Interviewer: One arginine on the target is held by two hydrogen bonds from the binder's backbone. It belongs to RsmD, a 16S rRNA guanine methyltransferase from Eubacteriales, and the partner is a 64-residue minibinder.

Target: MSGLRIIAGTSRGRRLKSPKGMSTRPTSDRVREALFNILSAQVPESSFLDLFSGTGAVAIEALSRGAARAVLVEKDRSSAAVIISNIKLCGLSECAEVLNLDAAKAIKLLGERKENFDLIFIDPPYKKGFEVPSLEKIQGNGLLNVGGIVVVESNKCDLPPERVGQLMVYRRERYGDTALTFYRHDI

Starting binder: DKQREEDDEKFDMVMDVIDQIDMDLIPLSLFQSFVDKLFASPFSEAQKVVDEFMKIARAIEAAN

Predicted structure:
């Protein structure tokens, strides 16, 4: 069985899988561990949104570490089925929702539902320009709770901007070729 | 423990199902129901649950 393992929490050690033949580049174990070390105080009892979920590893890690709920967005149907299966294996089905939609449609739907999140993770396909539009749509649809954090994973050579609307970078971290950029409201 | 080993085997069965069917044709809610039923069933019944779902999935594929 190939795939990622959950690092900490109630699902520690569980193996996650990708669909066979799919070339998906999930967040590495190193980056995921670092992310949740940084967010450790914010994760317990939080609401978590994963806009480009892939295998679900990031959101499942958040749930395993005590997040109250997560919404996982994935446009590819086979990948969404794998996410459902990974969530079930981890015993987390009661606190997770999978949306088989592209990110823009998911943001709109969640805004219409008046859903809010404490933590939002964005790891879009590289060099497709999804980072800034996603941040703009998150704000326009009111998805980020007061005091909430948006994290963008990107290539180190393609850092998202210091400011997008009301969101300001307060932290950047680099792990090899991967960068994590942390935004919060500038108020 | 034995429950974890059985859950890992059920998980492998689910991954094999995903690889065998055209997920674009299968309603995701139907797939979710299959996964829920499989994990709620005794392991001795797991293959029967898979076989029943595969029959439904093949019928949907044949209709499209």

How do they meet?

Designer: That arginine is R77, and it meets the loop between the binder's first two helices. Those helices cover the target helix running from R77 to L89, and the first also reaches a basic target loop carrying R14, R15, K17 and K20. Every structure and effect here comes from prediction, with no experimental confirmation.

Interviewer: What does D8W do in the binder's first helix?

Designer: It ranks about the same. The salt bridge to target R14 gives way to packing against target R15 and L89, apparently an even trade. The starting design remains the current lead.

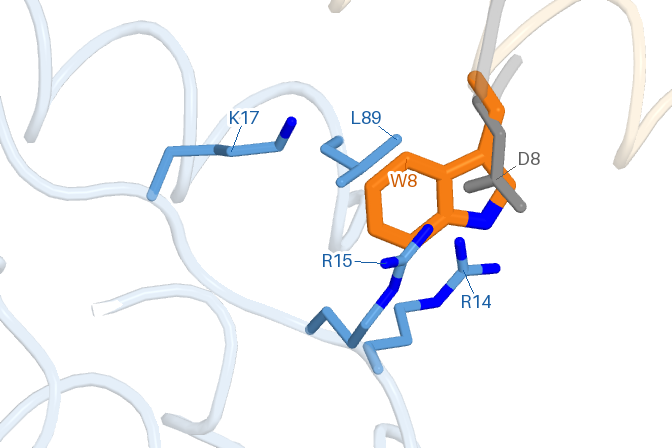
D8W beside target R14, R15, K17 and L89, with the old side chain gray, the new one orange and target residues blue. Each close-up shows one of several predicted models, with close polar atoms joined by dashes; the text goes by what most predictions agree on, which may be fewer bonds.

Interviewer: And D24E, in the binder's loop?

Designer: Computed binding hardly moves, so D24 stays. It only grazes target R77, and the longer glutamate comes near the like-charged target D76 at no evident cost.

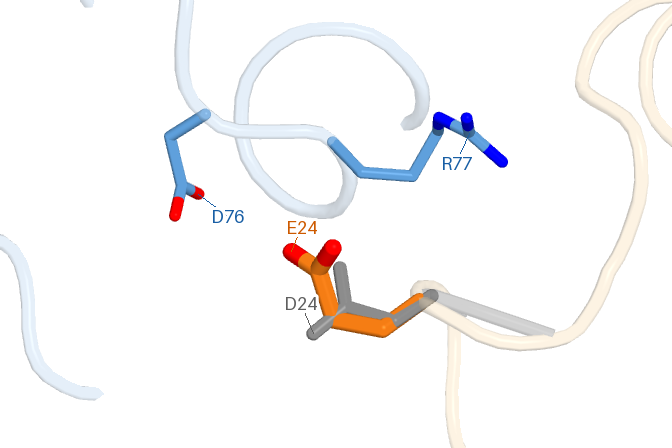
D24E with target D76 and R77.

Interviewer: What about its neighbor, with M23E?

Designer: That is expected to reduce affinity sharply. M23 makes a backbone hydrogen bond to target R77 and lies against R77, S78 and A81. With glutamate, no reliable binding arrangement emerges.

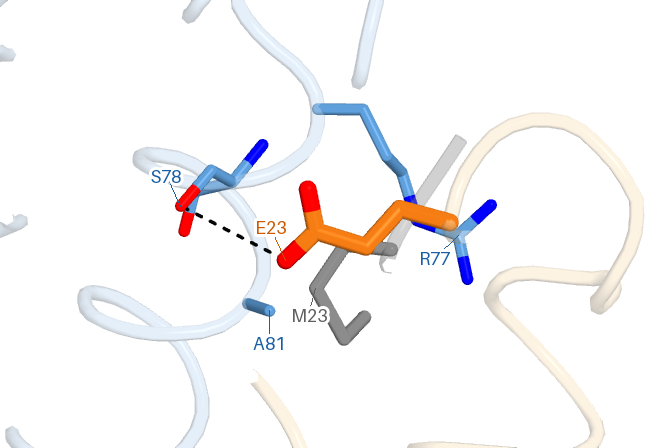
M23E with target R77, S78 and A81.

Interviewer: And the opposite charge, M23K?

Designer: It also ranks far worse, again without a trustworthy pose. Since both charges fare badly, I infer that this spot needs methionine's nonpolar packing.

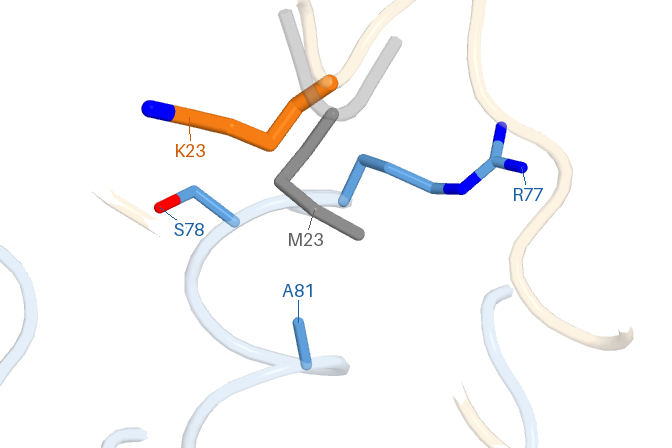
M23K with target R77, S78 and A81.

Interviewer: How does I18P fare in the first helix?

Designer: Computed binding drops steeply. I18 covers target A81 and V82, whereas the proline variant cannot be placed with confidence. Proline offers less hydrophobic bulk and disrupts helical hydrogen bonding, and either could be responsible.

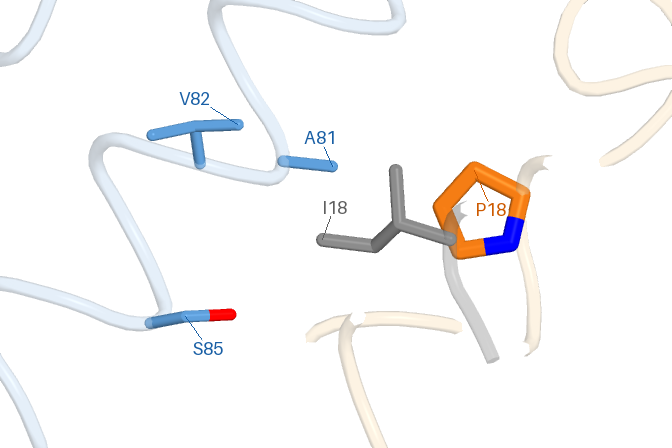
I18P with target A81, V82 and S85.

Interviewer: What happens with D36M, in the second helix?

Designer: It ranks worse. Methionine rests against target K88 and S93, while binder M15 picks up target V82 and binder Q32 picks up target I84. Those gains seem not to repay the loss of aspartate's salt bridge to K88.

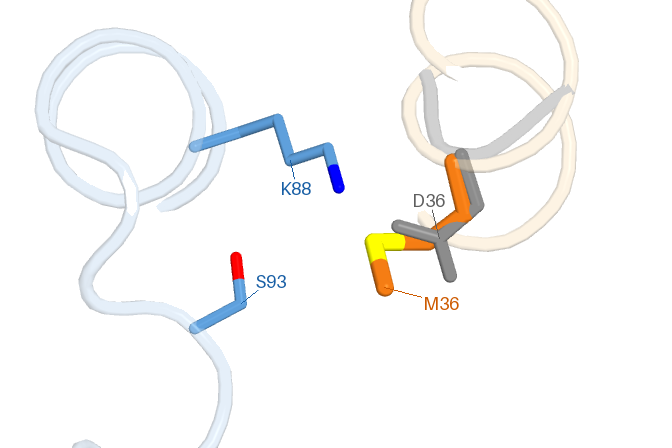
D36M with target K88 and S93.

Interviewer: Back in the first helix, what of D7Y?

Designer: The mutation is expected to reduce affinity. D7 only brushes target R14 and L89. Tyrosine packs against L89 and hydrogen-bonds to the backbone of target K88, but binder L28 loses touch with target R77. Removing an acid near R14 may also matter.

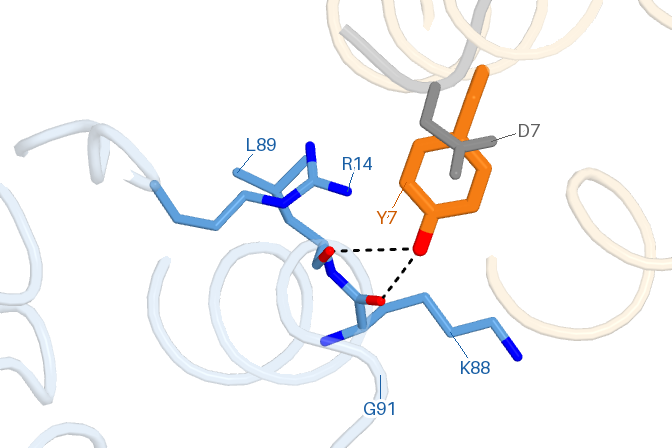
D7Y with target R14, K88, L89 and G91.

Interviewer: And F31N, in the second helix?

Designer: Computed binding falls a long way. F31 sits against target A81, and asparagine leaves no dependable pose. A small polar group probably cannot replace the ring's cover of that surface, and the ring may also brace the binder's own helices.

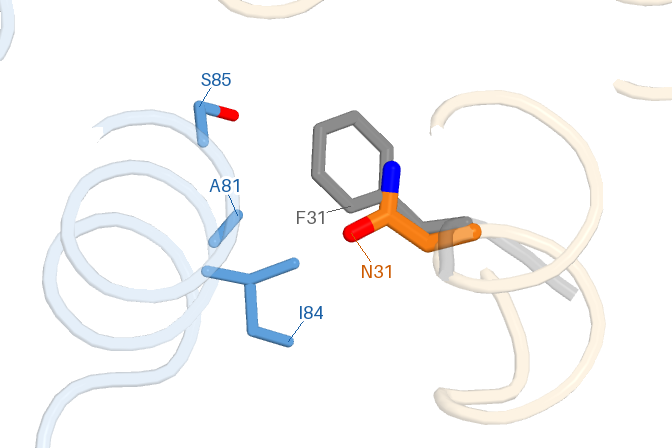
F31N laid onto the earlier design's pose, with target A81, I84 and S85.

Interviewer: What does D19I do, late in the first helix?

Designer: The ranking is essentially unchanged. Aspartate leans on target K20, and isoleucine leans on target P19 instead. The position appears tolerant, and the current lead keeps D19.

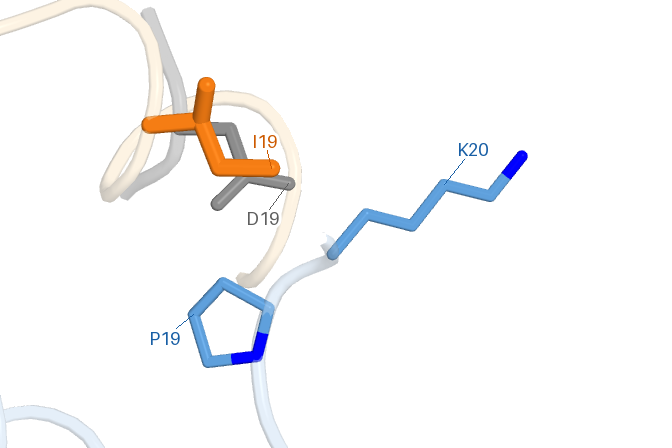
D19I with target P19 and K20.

Interviewer: How about D7N?

Designer: It ranks worse. Asparagine still skims target L89 but no longer R14. It is close to aspartate in size, so this result, alongside tyrosine's, suggests that negative charge is useful here.

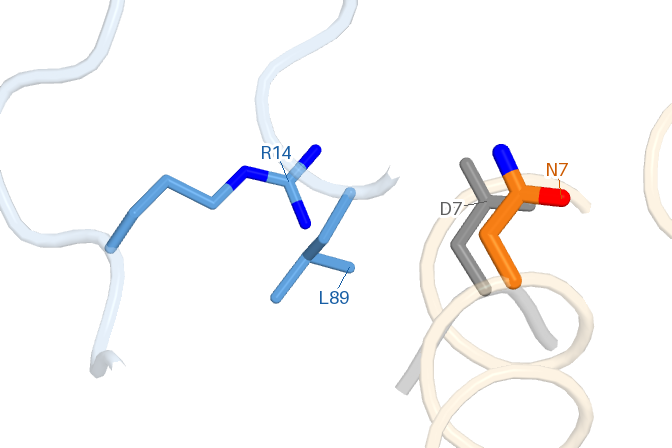
D7N with target R14 and L89.

Interviewer: And D12T, further along that helix?

Designer: Computed binding holds level. The salt bridge to target K17 disappears and threonine finds no steady partner, so that pair seems to contribute little. The starting design is still the current lead.

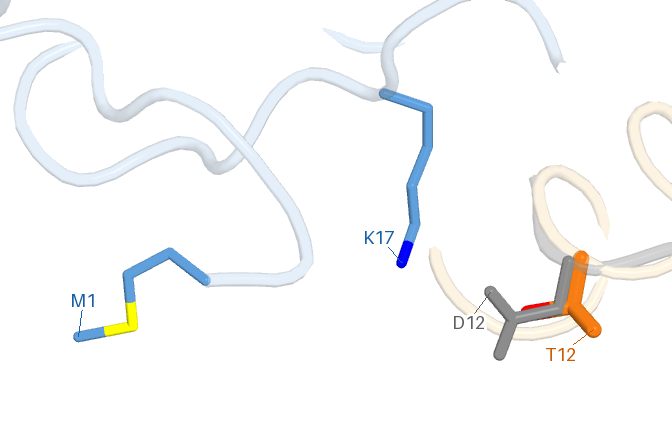
D12T with target M1 and K17.

Interviewer: What comes of D8Y?

Designer: It is expected to enhance affinity, and it becomes the current lead. Like tryptophan, tyrosine gives up the salt bridge to target R14 and packs against R15 and L89. It also hydrogen-bonds to the backbone of R15, which plausibly turns an even trade into a gain.

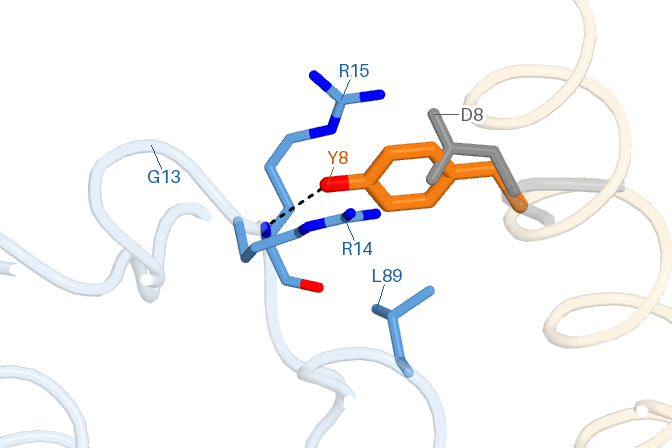
D8Y with target G13, R14, R15 and L89.

Interviewer: On that design, what does I26V do in the loop?

Designer: Computed binding goes down. The backbone hydrogen bond to target R77 survives, and binder D19 even gains a salt bridge to target K20, so the contacts don't explain the drop. The larger isoleucine may support the loop's shape.

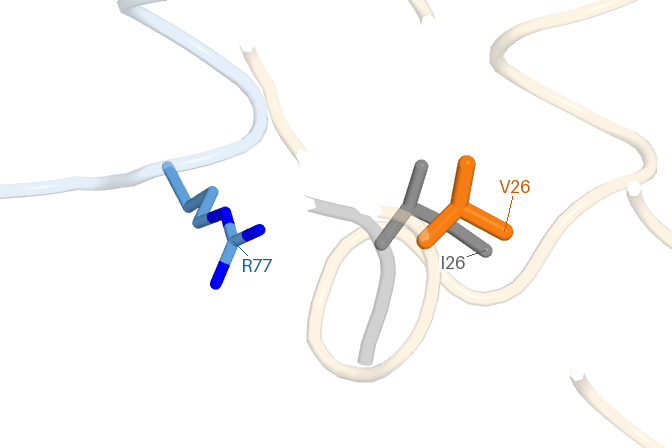
I26V with target R77.

Interviewer: And D7E?

Designer: This ranks better, giving a current lead with both E7 and Y8. Where aspartate barely reaches target R14, glutamate's extra methylene allows a salt bridge. R14 thus regains an acidic partner, consistent with the poorer results for both neutral replacements.

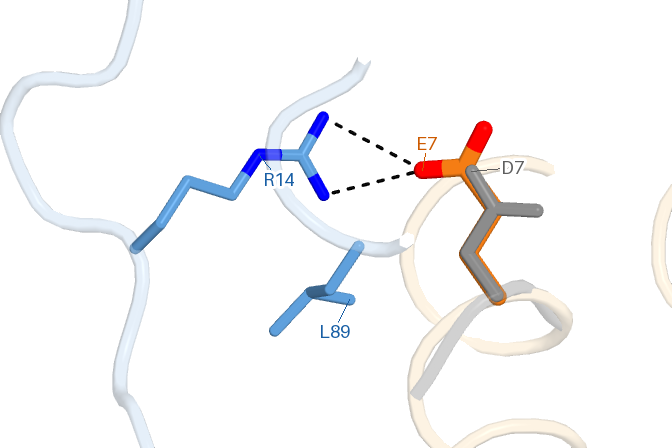
D7E with target R14 and L89.

Interviewer: What happens if Y8E follows?

Designer: A large reduction in affinity is expected. Glutamate only grazes target R14, losing the hydrogen bond to R15 and the packing against R15 and L89. New contacts from binder R4 to target R14 and binder L28 to target N100 don't compensate. With E7 already paired to R14, a second acid probably adds little, and Y8 stays.

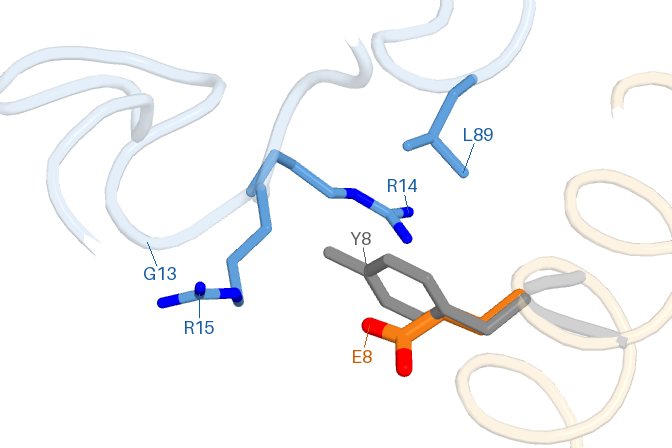
Y8E with target G13, R14, R15 and L89.

Interviewer: How does F11H fare, a turn further on?

Designer: Computed binding goes up, and H11 joins E7 and Y8 in the current lead. Histidine keeps phenylalanine's packing against target K17, S85, N86 and L89 and adds hydrogen bonds to S85 and N86. A polar ring seems to suit this partly polar patch. Binder Y8, V14 and F39 also gain contact with target R14, S85 and L89, respectively.

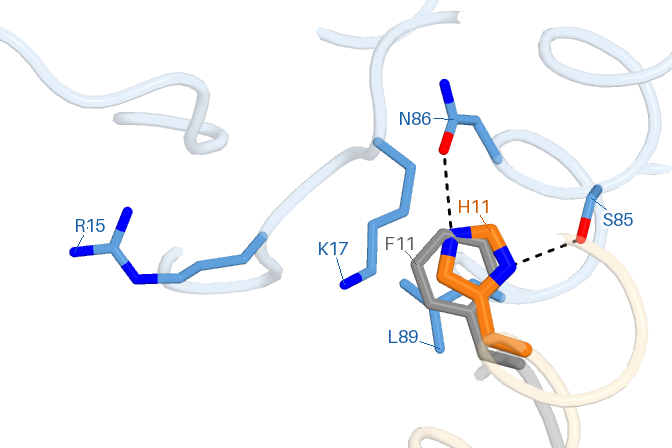
F11H with target R15, K17, S85, N86 and L89.

Interviewer: And D24N, in the loop?

Designer: It ranks level with the current lead and is not kept. Either residue scarcely meets target R77, while binder L28 trades target I84 for N100. As with glutamate, position 24 seems to matter little.

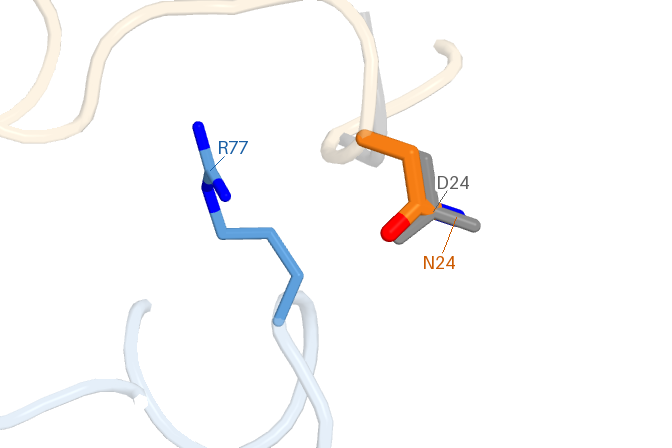
D24N with target R77.

Interviewer: What does F39L do in the second helix?

Designer: It ranks far worse. Leucine still touches target K88 and L89, but the binder shifts. Its Y8 loses target L89 and the hydrogen bond to R15, finding G13 and the backbone of R12 instead. Binder R4 moves from target R14 to the backbone of T10. I infer that the larger ring helps hold the whole binder in register.

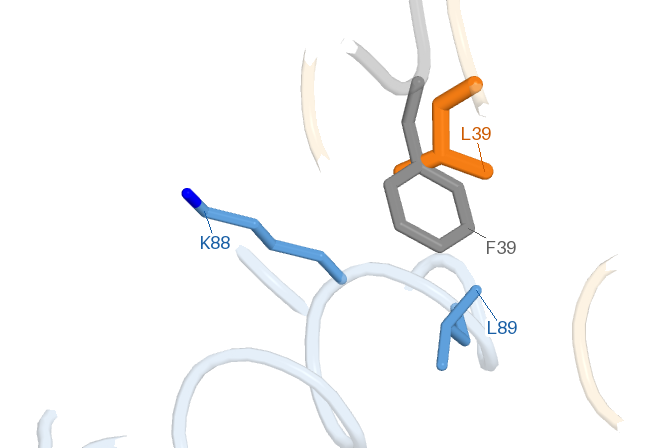
F39L with target K88 and L89.

Interviewer: Which design comes out best overall?

Designer: The one combining D7E, D8Y and F11H. It ranks far better than the start, and its predicted interface is confident.

Final binder: DKQREEEYEKHDMVMDVIDQIDMDLIPLSLFQSFVDKLFASPFSEAQKVVDEFMKIARAIEAAN

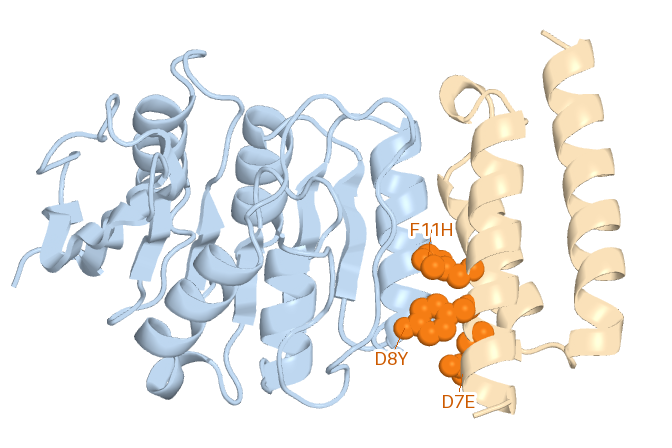
The whole final complex, with the target pale blue, the binder pale orange and the side chains that differ from the start as orange spheres.

Interviewer: So what does this target want from a binder?

Designer: The predictions favor nonpolar cover along the target helix: binder M23 beside R77 and S78, I18 and F31 over A81, and F39 against K88 and L89. The binder's loop does best with isoleucine at 26 and offers backbone hydrogen bonds to target R77.

Around that core, they favor well-placed polar groups. These are an acid at binder position 7 long enough to reach target R14, a tyrosine at 8 bonding to the R15 backbone, a histidine at 11 bonding to S85 and N86, and an acid at 36 facing K88. Binder positions 12, 19 and 24 tolerate the changes tried.

The predictions argue against charge at 23, proline at 18, smaller side chains at 26, 31 and 39, and neutral replacements at 7 or 36. Although the site is basic, they also disfavor giving up the ring at 8 for another acid.